The target is the CRISPR-associated endonuclease Cas2 from an unclassified Candidatus Nitrotoga.

Target sequence: MHGFWIIAYDIADNRRRVRVDRVLKNYAVRVQESVFEGWISHSRLRQLKRELHAEMDTVHDHIRLYALCHWCEGAIKSQGKGRRAEDVDYYIF

Starting nanobody, numbered sequentially along its chain: QVQLQESGGGLVQAGGSLRLSCAASGNISNVLFMGWYRQAPGKERELVAGISSRGSIAYADSVKGRFTISRDNAKNTVYLQMNSLKPEDTAVYYCAVLLGDDSRPAGLKRYWGQGTQVTVSS

Modelled complex:
């Protein structure tokens, strides 16, 4: 079961930005300079979040994941709304 | 800064068809997703169908095979062809677009139309 996601970031540091881009390219395709979209399974989304967290500076960087198809993976039922760690942006629906 | 104008709703008998349209205007150069949501009385607003800037299309399971979304890029308009309508499809249908939101880093925001009533009689 795959959800449809739009992922946006704001990362000023060149090195971290390149590394985040490299991670995102394994899961999604770029649609704007700092925006990606893709069909991503629940299990791969968990892995993506771990990989992004490993590359970002949670003080200075922002990454937001938006679920657009809530019946593809139960995006509404993901209960990711507001339950993630506060030092990492989570998806808003 | 974004205006959405829905049209095409109405009353139709079960088994009938309707075609909704939504024209977008204003600051729409960076639309990431455009689609249709619906809200029946006492229920949450749900995605019906949408199309991304790259042309990826999503449908609710309840409408797949009966509804078709399409986009006219020249007119900045999205259409929802609704065939084989059922009483369960009765709802207010809202057009929505997803855009960048400069007030927040990496922010995105949905904008909503006024809604158009679709009523399917049994």

All complexes described here are computer models, and every outcome is a prediction rather than a measurement.

Mutant 1, N30S with S56G, is predicted to be deleterious relative to the starting baseline. CDR1 position 30 only grazes target Q32 either way. In CDR2, S56 rests against target F4 and hydrogen-bonds to E37, and glycine gives up both, the likelier cost.

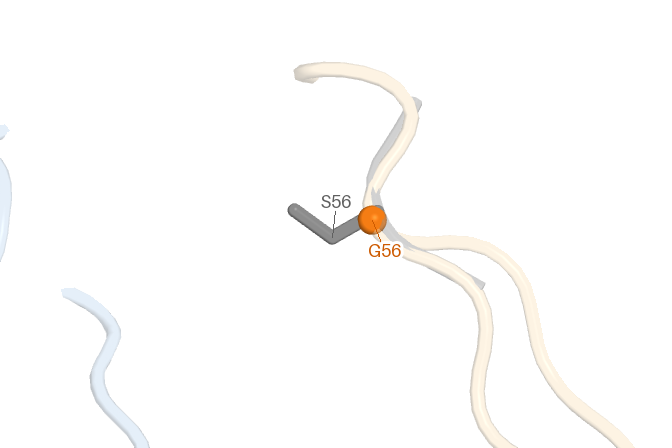
S56G, with the old binder overlaid on the new pose and no target residue near enough to draw; close-ups show old side chains gray, new ones orange and target residues blue. The close-ups each come from a single predicted structure, whose polar contacts are dashed; the text follows the consensus of the predictions, so the two can differ.

Mutant 2 combines S52R and A106S, and the prediction is strongly deleterious, with no reliable pose. In the baseline, CDR2's S52 touches target F4 and hydrogen-bonds to E37, while CDR3's A106 lies against target A8, Y9 and R64. Arginine may be too long for the serine's site.

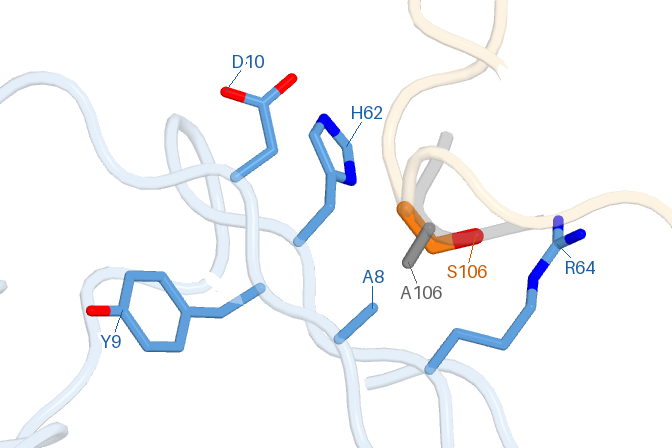
A106S with target A8, Y9, D10, H62 and R64.

G107F and L108W, both in CDR3, make mutant 3, predicted to be strongly deleterious. G107 skims target R64 and Y66, and L108 packs against target I6 and Y66, with a backbone hydrogen bond to Y66. The mutant cannot be placed confidently, perhaps because the rings crowd this strand surface.

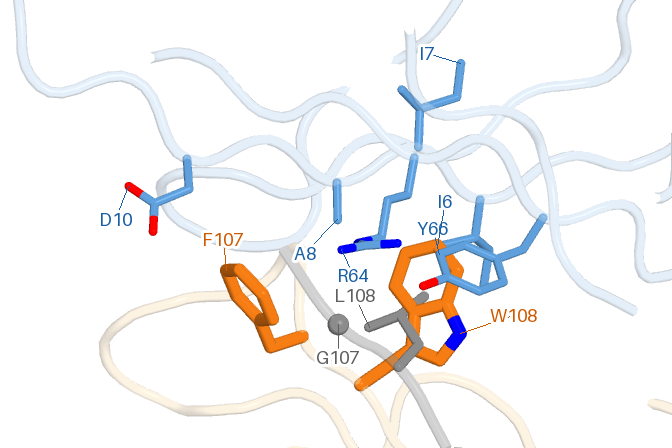
L108W and G107F overlaid on the earlier pose, near target I6, A8, R64 and Y66.

For mutant 4, S56L with A106M, the predicted effect is deleterious. L56 still meets target F4 but cannot hydrogen-bond to E37. M106 reaches further, to target D10, H62 and I63, yet the pose shifts and its backbone bond moves from target Y66 to R64. Wider contact need not mean better fit.

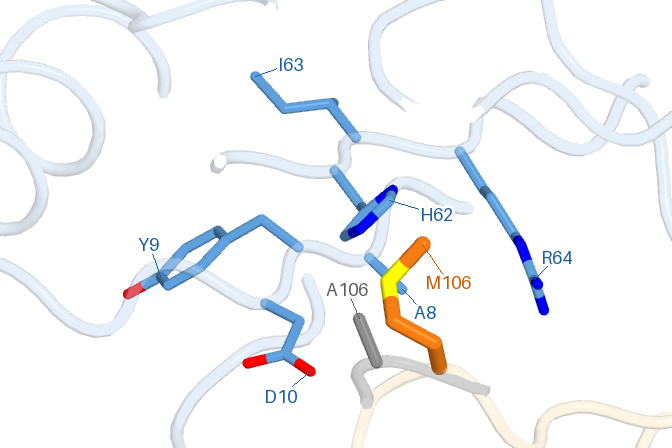
A106M among target A8, Y9, D10, H62, I63 and R64.

Mutant 5 carries L98R and L108I in CDR3 and is predicted to be deleterious. R98 keeps the contact with target L68 and adds salt bridges to D87 and D89, while I108 trades target I6 for A8. Elsewhere, binder F33 leaves target F4 and binder S56 loses its bond to target E37. These losses may outweigh the salt bridges.

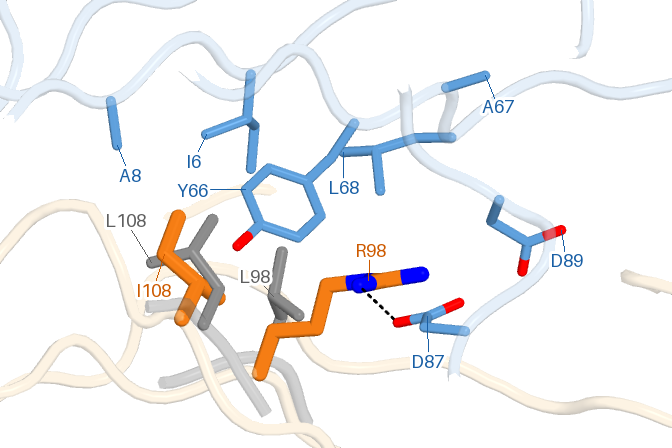
L108I and L98R with target I6, A8, Y66, L68, D87 and D89.

Mutant 6, L98F plus L108F, is predicted to be strongly deleterious and has no dependable pose. The leucines cover target L68, I6 and Y66. Phenylalanine is also hydrophobic, so size or shape is the likely problem.

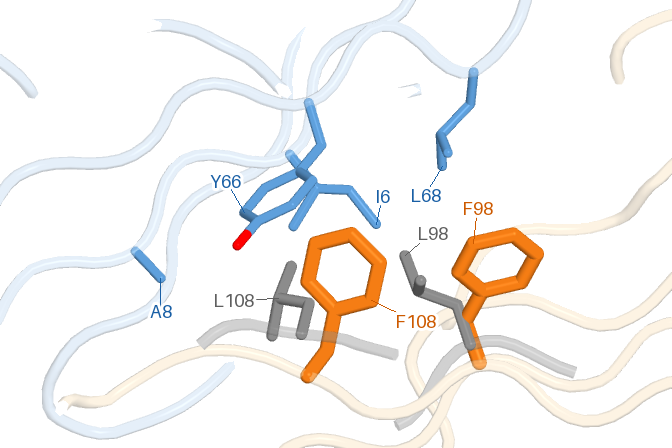
L108F and L98F overlaid on the earlier pose, near target I6, A8, Y66 and L68.

Pairing L32F with A106S in mutant 7 is predicted to be deleterious. In CDR1, F32 keeps target Q32 and V35 but exchanges I6 for V31. S106 gains target D10 while losing R64 and the backbone bond to Y66, which suggests a less secure CDR3.

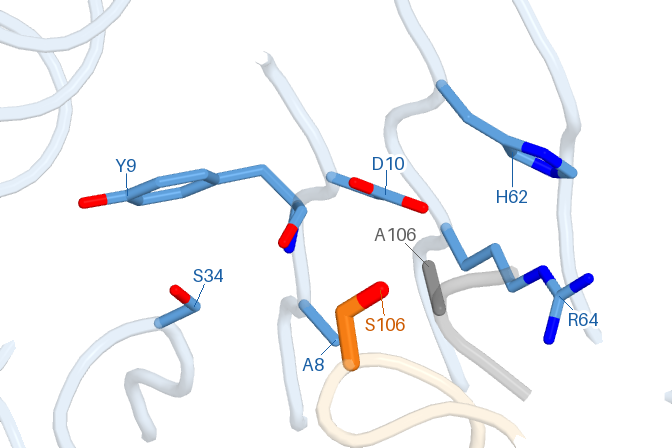
A106S beside target A8, Y9, D10, S34, H62 and R64.

Mutant 8 introduces P105I and A106G, with a deleterious prediction. CDR3's P105 sits against target D10 and H62, and the two original residues make backbone bonds to target R64 and Y66. Their replacements only brush the surface and make neither bond. Proline's rigidity and alanine's methyl may hold this segment in place.

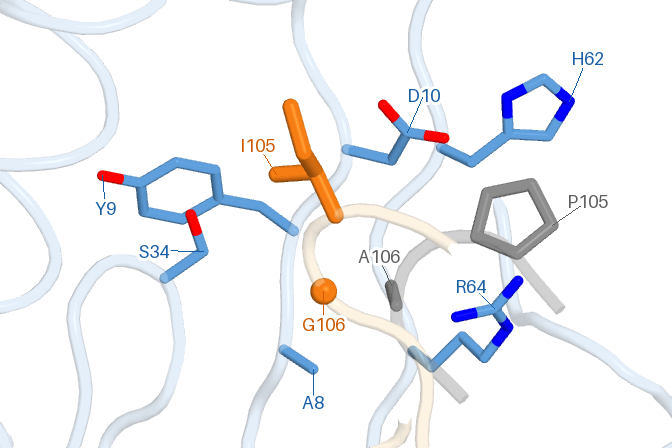
A106G and P105I near target A8, Y9, D10, S34, H62 and R64.

S53R and A58L, the CDR2 changes of mutant 9, are predicted to be beneficial. A58 reaches only target W39, whereas leucine spans target F4, W39, L68, C69 and C72. R53, like the serine, makes only glancing contact. Binder R54 gains a backbone bond to target E37, although binder S56 loses its bond there and binder F33 leaves target F4. Filling the hydrophobic patch is the plausible gain. This mutant becomes the baseline.

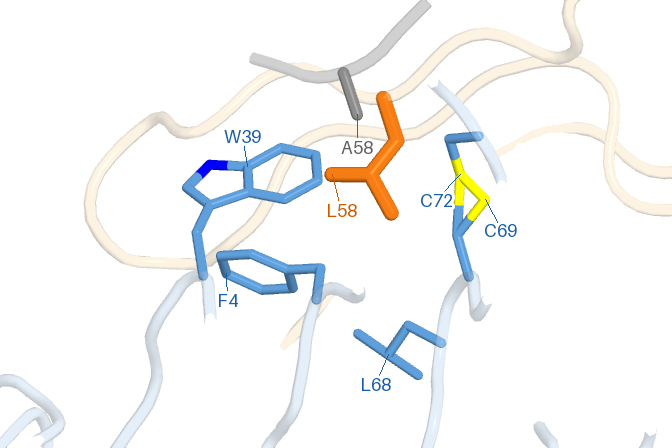
A58L with target F4, W39, L68, C69 and C72.

Mutant 10, L32H with L108Y, is predicted to be strongly deleterious, without a trustworthy pose. L32 lies on target I6, Q32 and V35, and L108 now on target A8 and Y66. Rigid, more polar rings may suit these sites poorly.

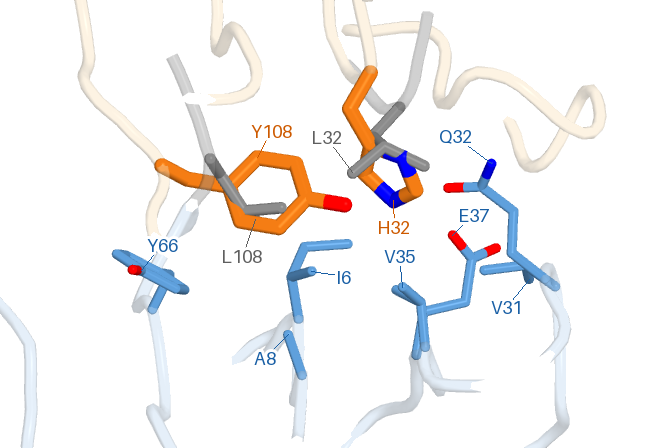
L108Y and L32H with target I6, A8, V31, Q32, V35, E37 and Y66.

The prediction for mutant 11, S52R with P105I, is strongly deleterious. The changes replace the serine bonded to target E37 and the proline now resting on target D10 and S34. Both mutants carrying R52 lack a reliable pose, which casts suspicion on the arginine.

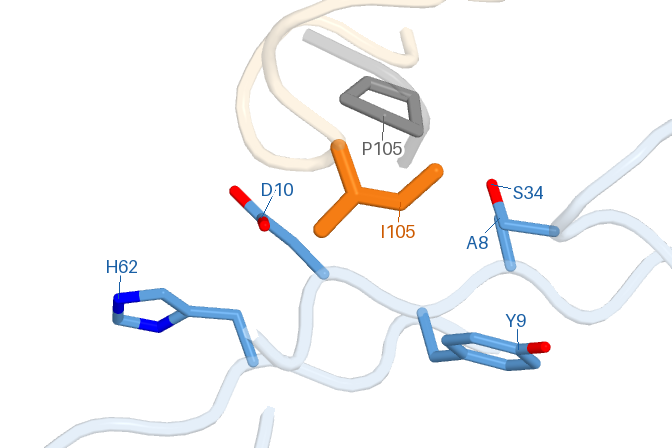
P105I near target A8, Y9, D10, S34 and H62.

Mutant 12 brings S56Y and L98M and is predicted to be deleterious. Y56 simply keeps the contact with target F4, and position 98 moves from target F93 to Y66 and L68. Binder R53 gains target V31, but binder L58 loses target L68 and binder L32 loses target Q32. The larger residues may unsettle nearby packing.

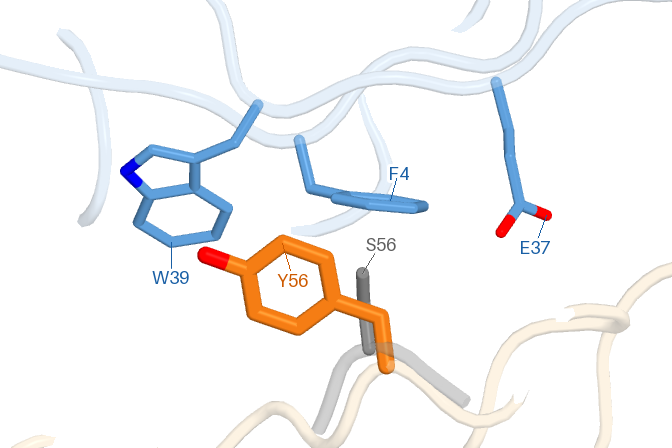
S56Y with target F4, E37 and W39.

F33V and S52D, in mutant 13, are predicted to be strongly deleterious, and no convincing complex emerges. Valine may be too short to reach target L68 as CDR1's F33 does. Aspartate puts a negative charge where serine bonds to target E37, so repulsion is plausible.

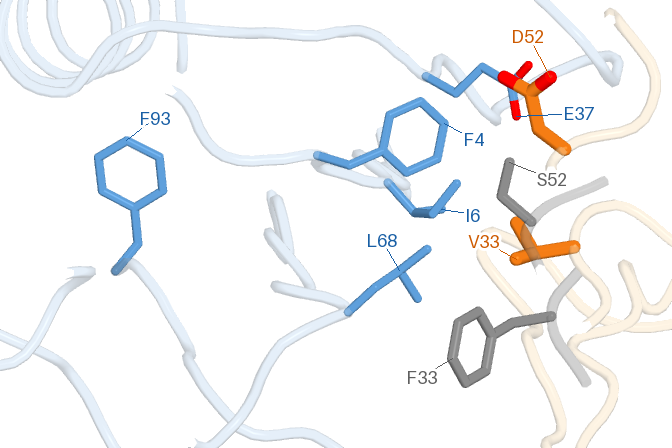
F33V and S52D with target F4, I6, E37, L68 and F93.

Mutant 14, F33Q with R54I, is predicted to be strongly deleterious, with an uncertain pose. Glutamine replaces the ring on target L68 with a polar group. Isoleucine's branching may constrain CDR2 where R54 lies along target V29, V31 and E37 and makes a backbone bond to E37.

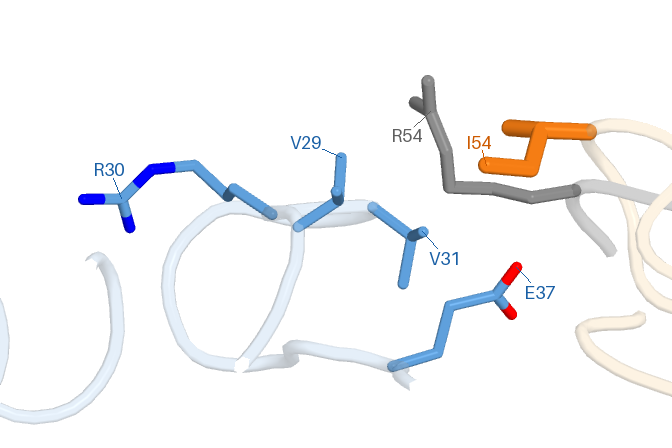
R54I beside target V29, R30, V31 and E37.

Mutant 15 combines S52T and S56N, for a beneficial prediction. T52 keeps target F4 and the hydrogen bond to E37, and now packs against E37 too. N56 stays on target F4 and restores a bond to E37. Binder R53 bonds to target Q32, and framework Y37 of the binder to the backbone of target L68, although binder L32's packing loosens and binder R54 loses its backbone bond. Compact, uncharged donors appear to suit the glutamate. Both changes join the baseline.

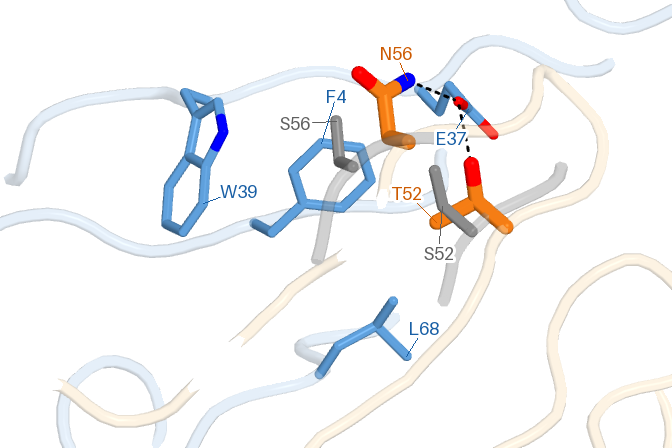
S52T and S56N with target F4, E37, W39 and L68.

L32R with V97I, mutant 16, is predicted to be strongly deleterious. R32 turns light contacts into packing on target Q32 and V35 and a hydrogen bond to Q32, while CDR3 position 97 loses its faint touch on target F93. The pose shifts, and other binder residues release target F93, V31 and V29, possibly outweighing the local gain.

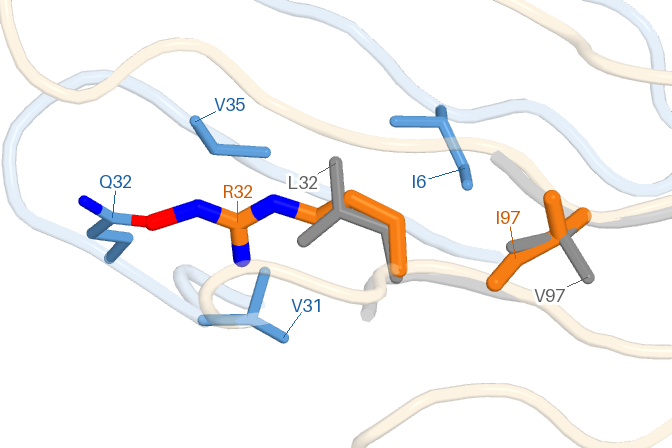
L32R and V97I, with the old binder overlaid on the new pose, near target I6, V31, Q32 and V35.

Mutant 17 places A106E and Y111D in CDR3, and the predicted effect is strongly deleterious. E106 keeps its backbone bond to target Y66 but brings a like charge close to target D10, a probable penalty. Position 111 no longer grazes target F93, and binder A96 and W112 also lose that residue.

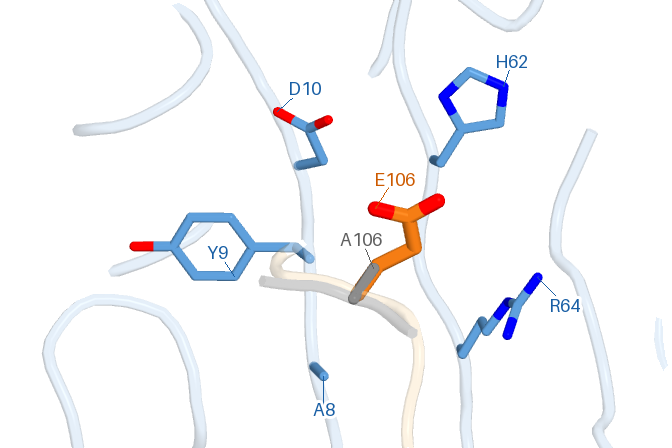
A106E with target A8, Y9, D10, H62 and R64.

Mutant 18, R54G plus G100L, is predicted to be beneficial. G54 gives up arginine's packing on target V29, V31 and E37 and its bond to the backbone of target R30, but makes a backbone bond to E37. In CDR3, L100 reaches target V35, where glycine had no steady contact. As the pose shifts, binder N30 and L32 settle on target Q32 and V35, and binder R53 switches its bond from target Q32 to the V31 backbone. Binder Y37 loses target L68 and F93. Added flexibility, new hydrophobic contact or both could explain the gain. This is the new baseline.

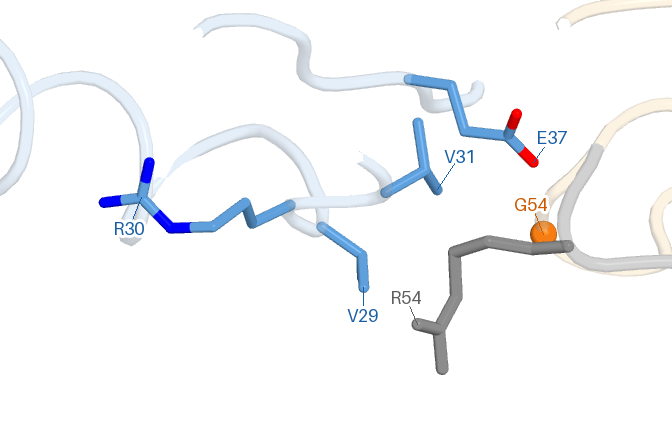
R54G near target V29, R30, V31 and E37.

M34S and I57L, in mutant 19, are predicted to be neutral. CDR1 position 34 has no steady target contact either way, and CDR2 position 57 loses only a light touch on target W39. The pose shifts and binder L32 picks up target Q32, but the baseline stands.

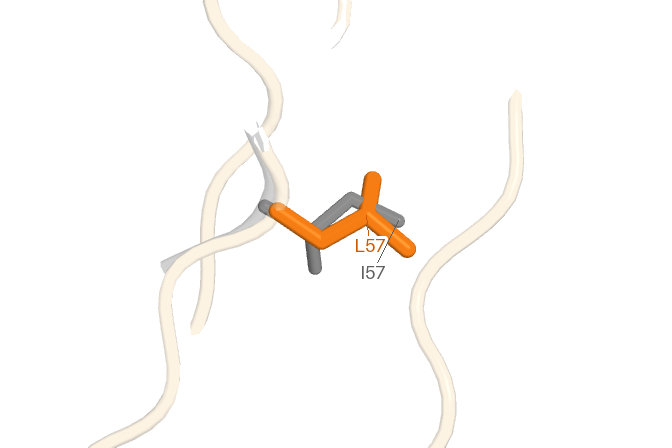
I57L, with no target residue near enough to draw.

The best design is mutant 18, carrying S52T, S53R, R54G, S56N, A58L and G100L. Its modelled interface is confident, and it is predicted to be a large improvement on the start.

Final sequence: QVQLQESGGGLVQAGGSLRLSCAASGNISNVLFMGWYRQAPGKERELVAGITRGGNILYADSVKGRFTISRDNAKNTVYLQMNSLKPEDTAVYYCAVLLLDDSRPAGLKRYWGQGTQVTVSS

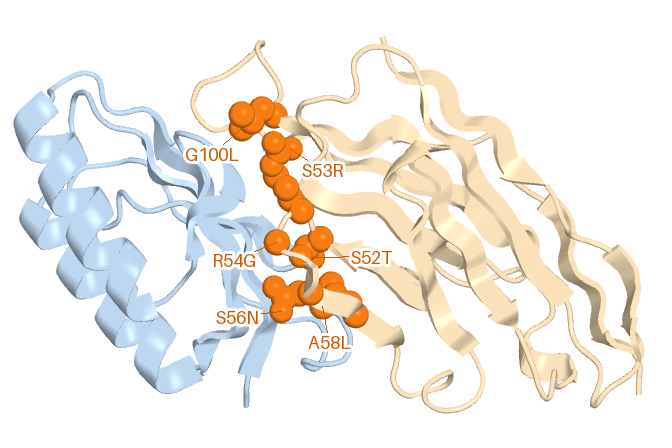
The final complex, target pale blue and binder pale orange, with changed side chains as orange spheres.

Because the changes come in pairs, individual preferences remain inferences. In CDR2, the predictions favor compact, uncharged hydrogen-bond donors at 52 and 56, facing target E37 and F4, and leucine at 58 on target F4, W39 and L68. Binder R53 and G54 add bonds to the target's V31 backbone and E37. Hydrophobic binder residues carry much of the rest: L32 and L100 at target V35, F33 at target L68, L98 at target F93, and L108 at target I6 and Y66. Binder P105, A106 and L108 are best kept, since their backbone bonds fasten CDR3 to target R64 and Y66. The predictions disfavor rings at binder 108, charge at 52, replacing L32 or F33, and acid beside target D10. New salt bridges or wider contacts are not favored when existing packing and hydrogen bonds are lost with them.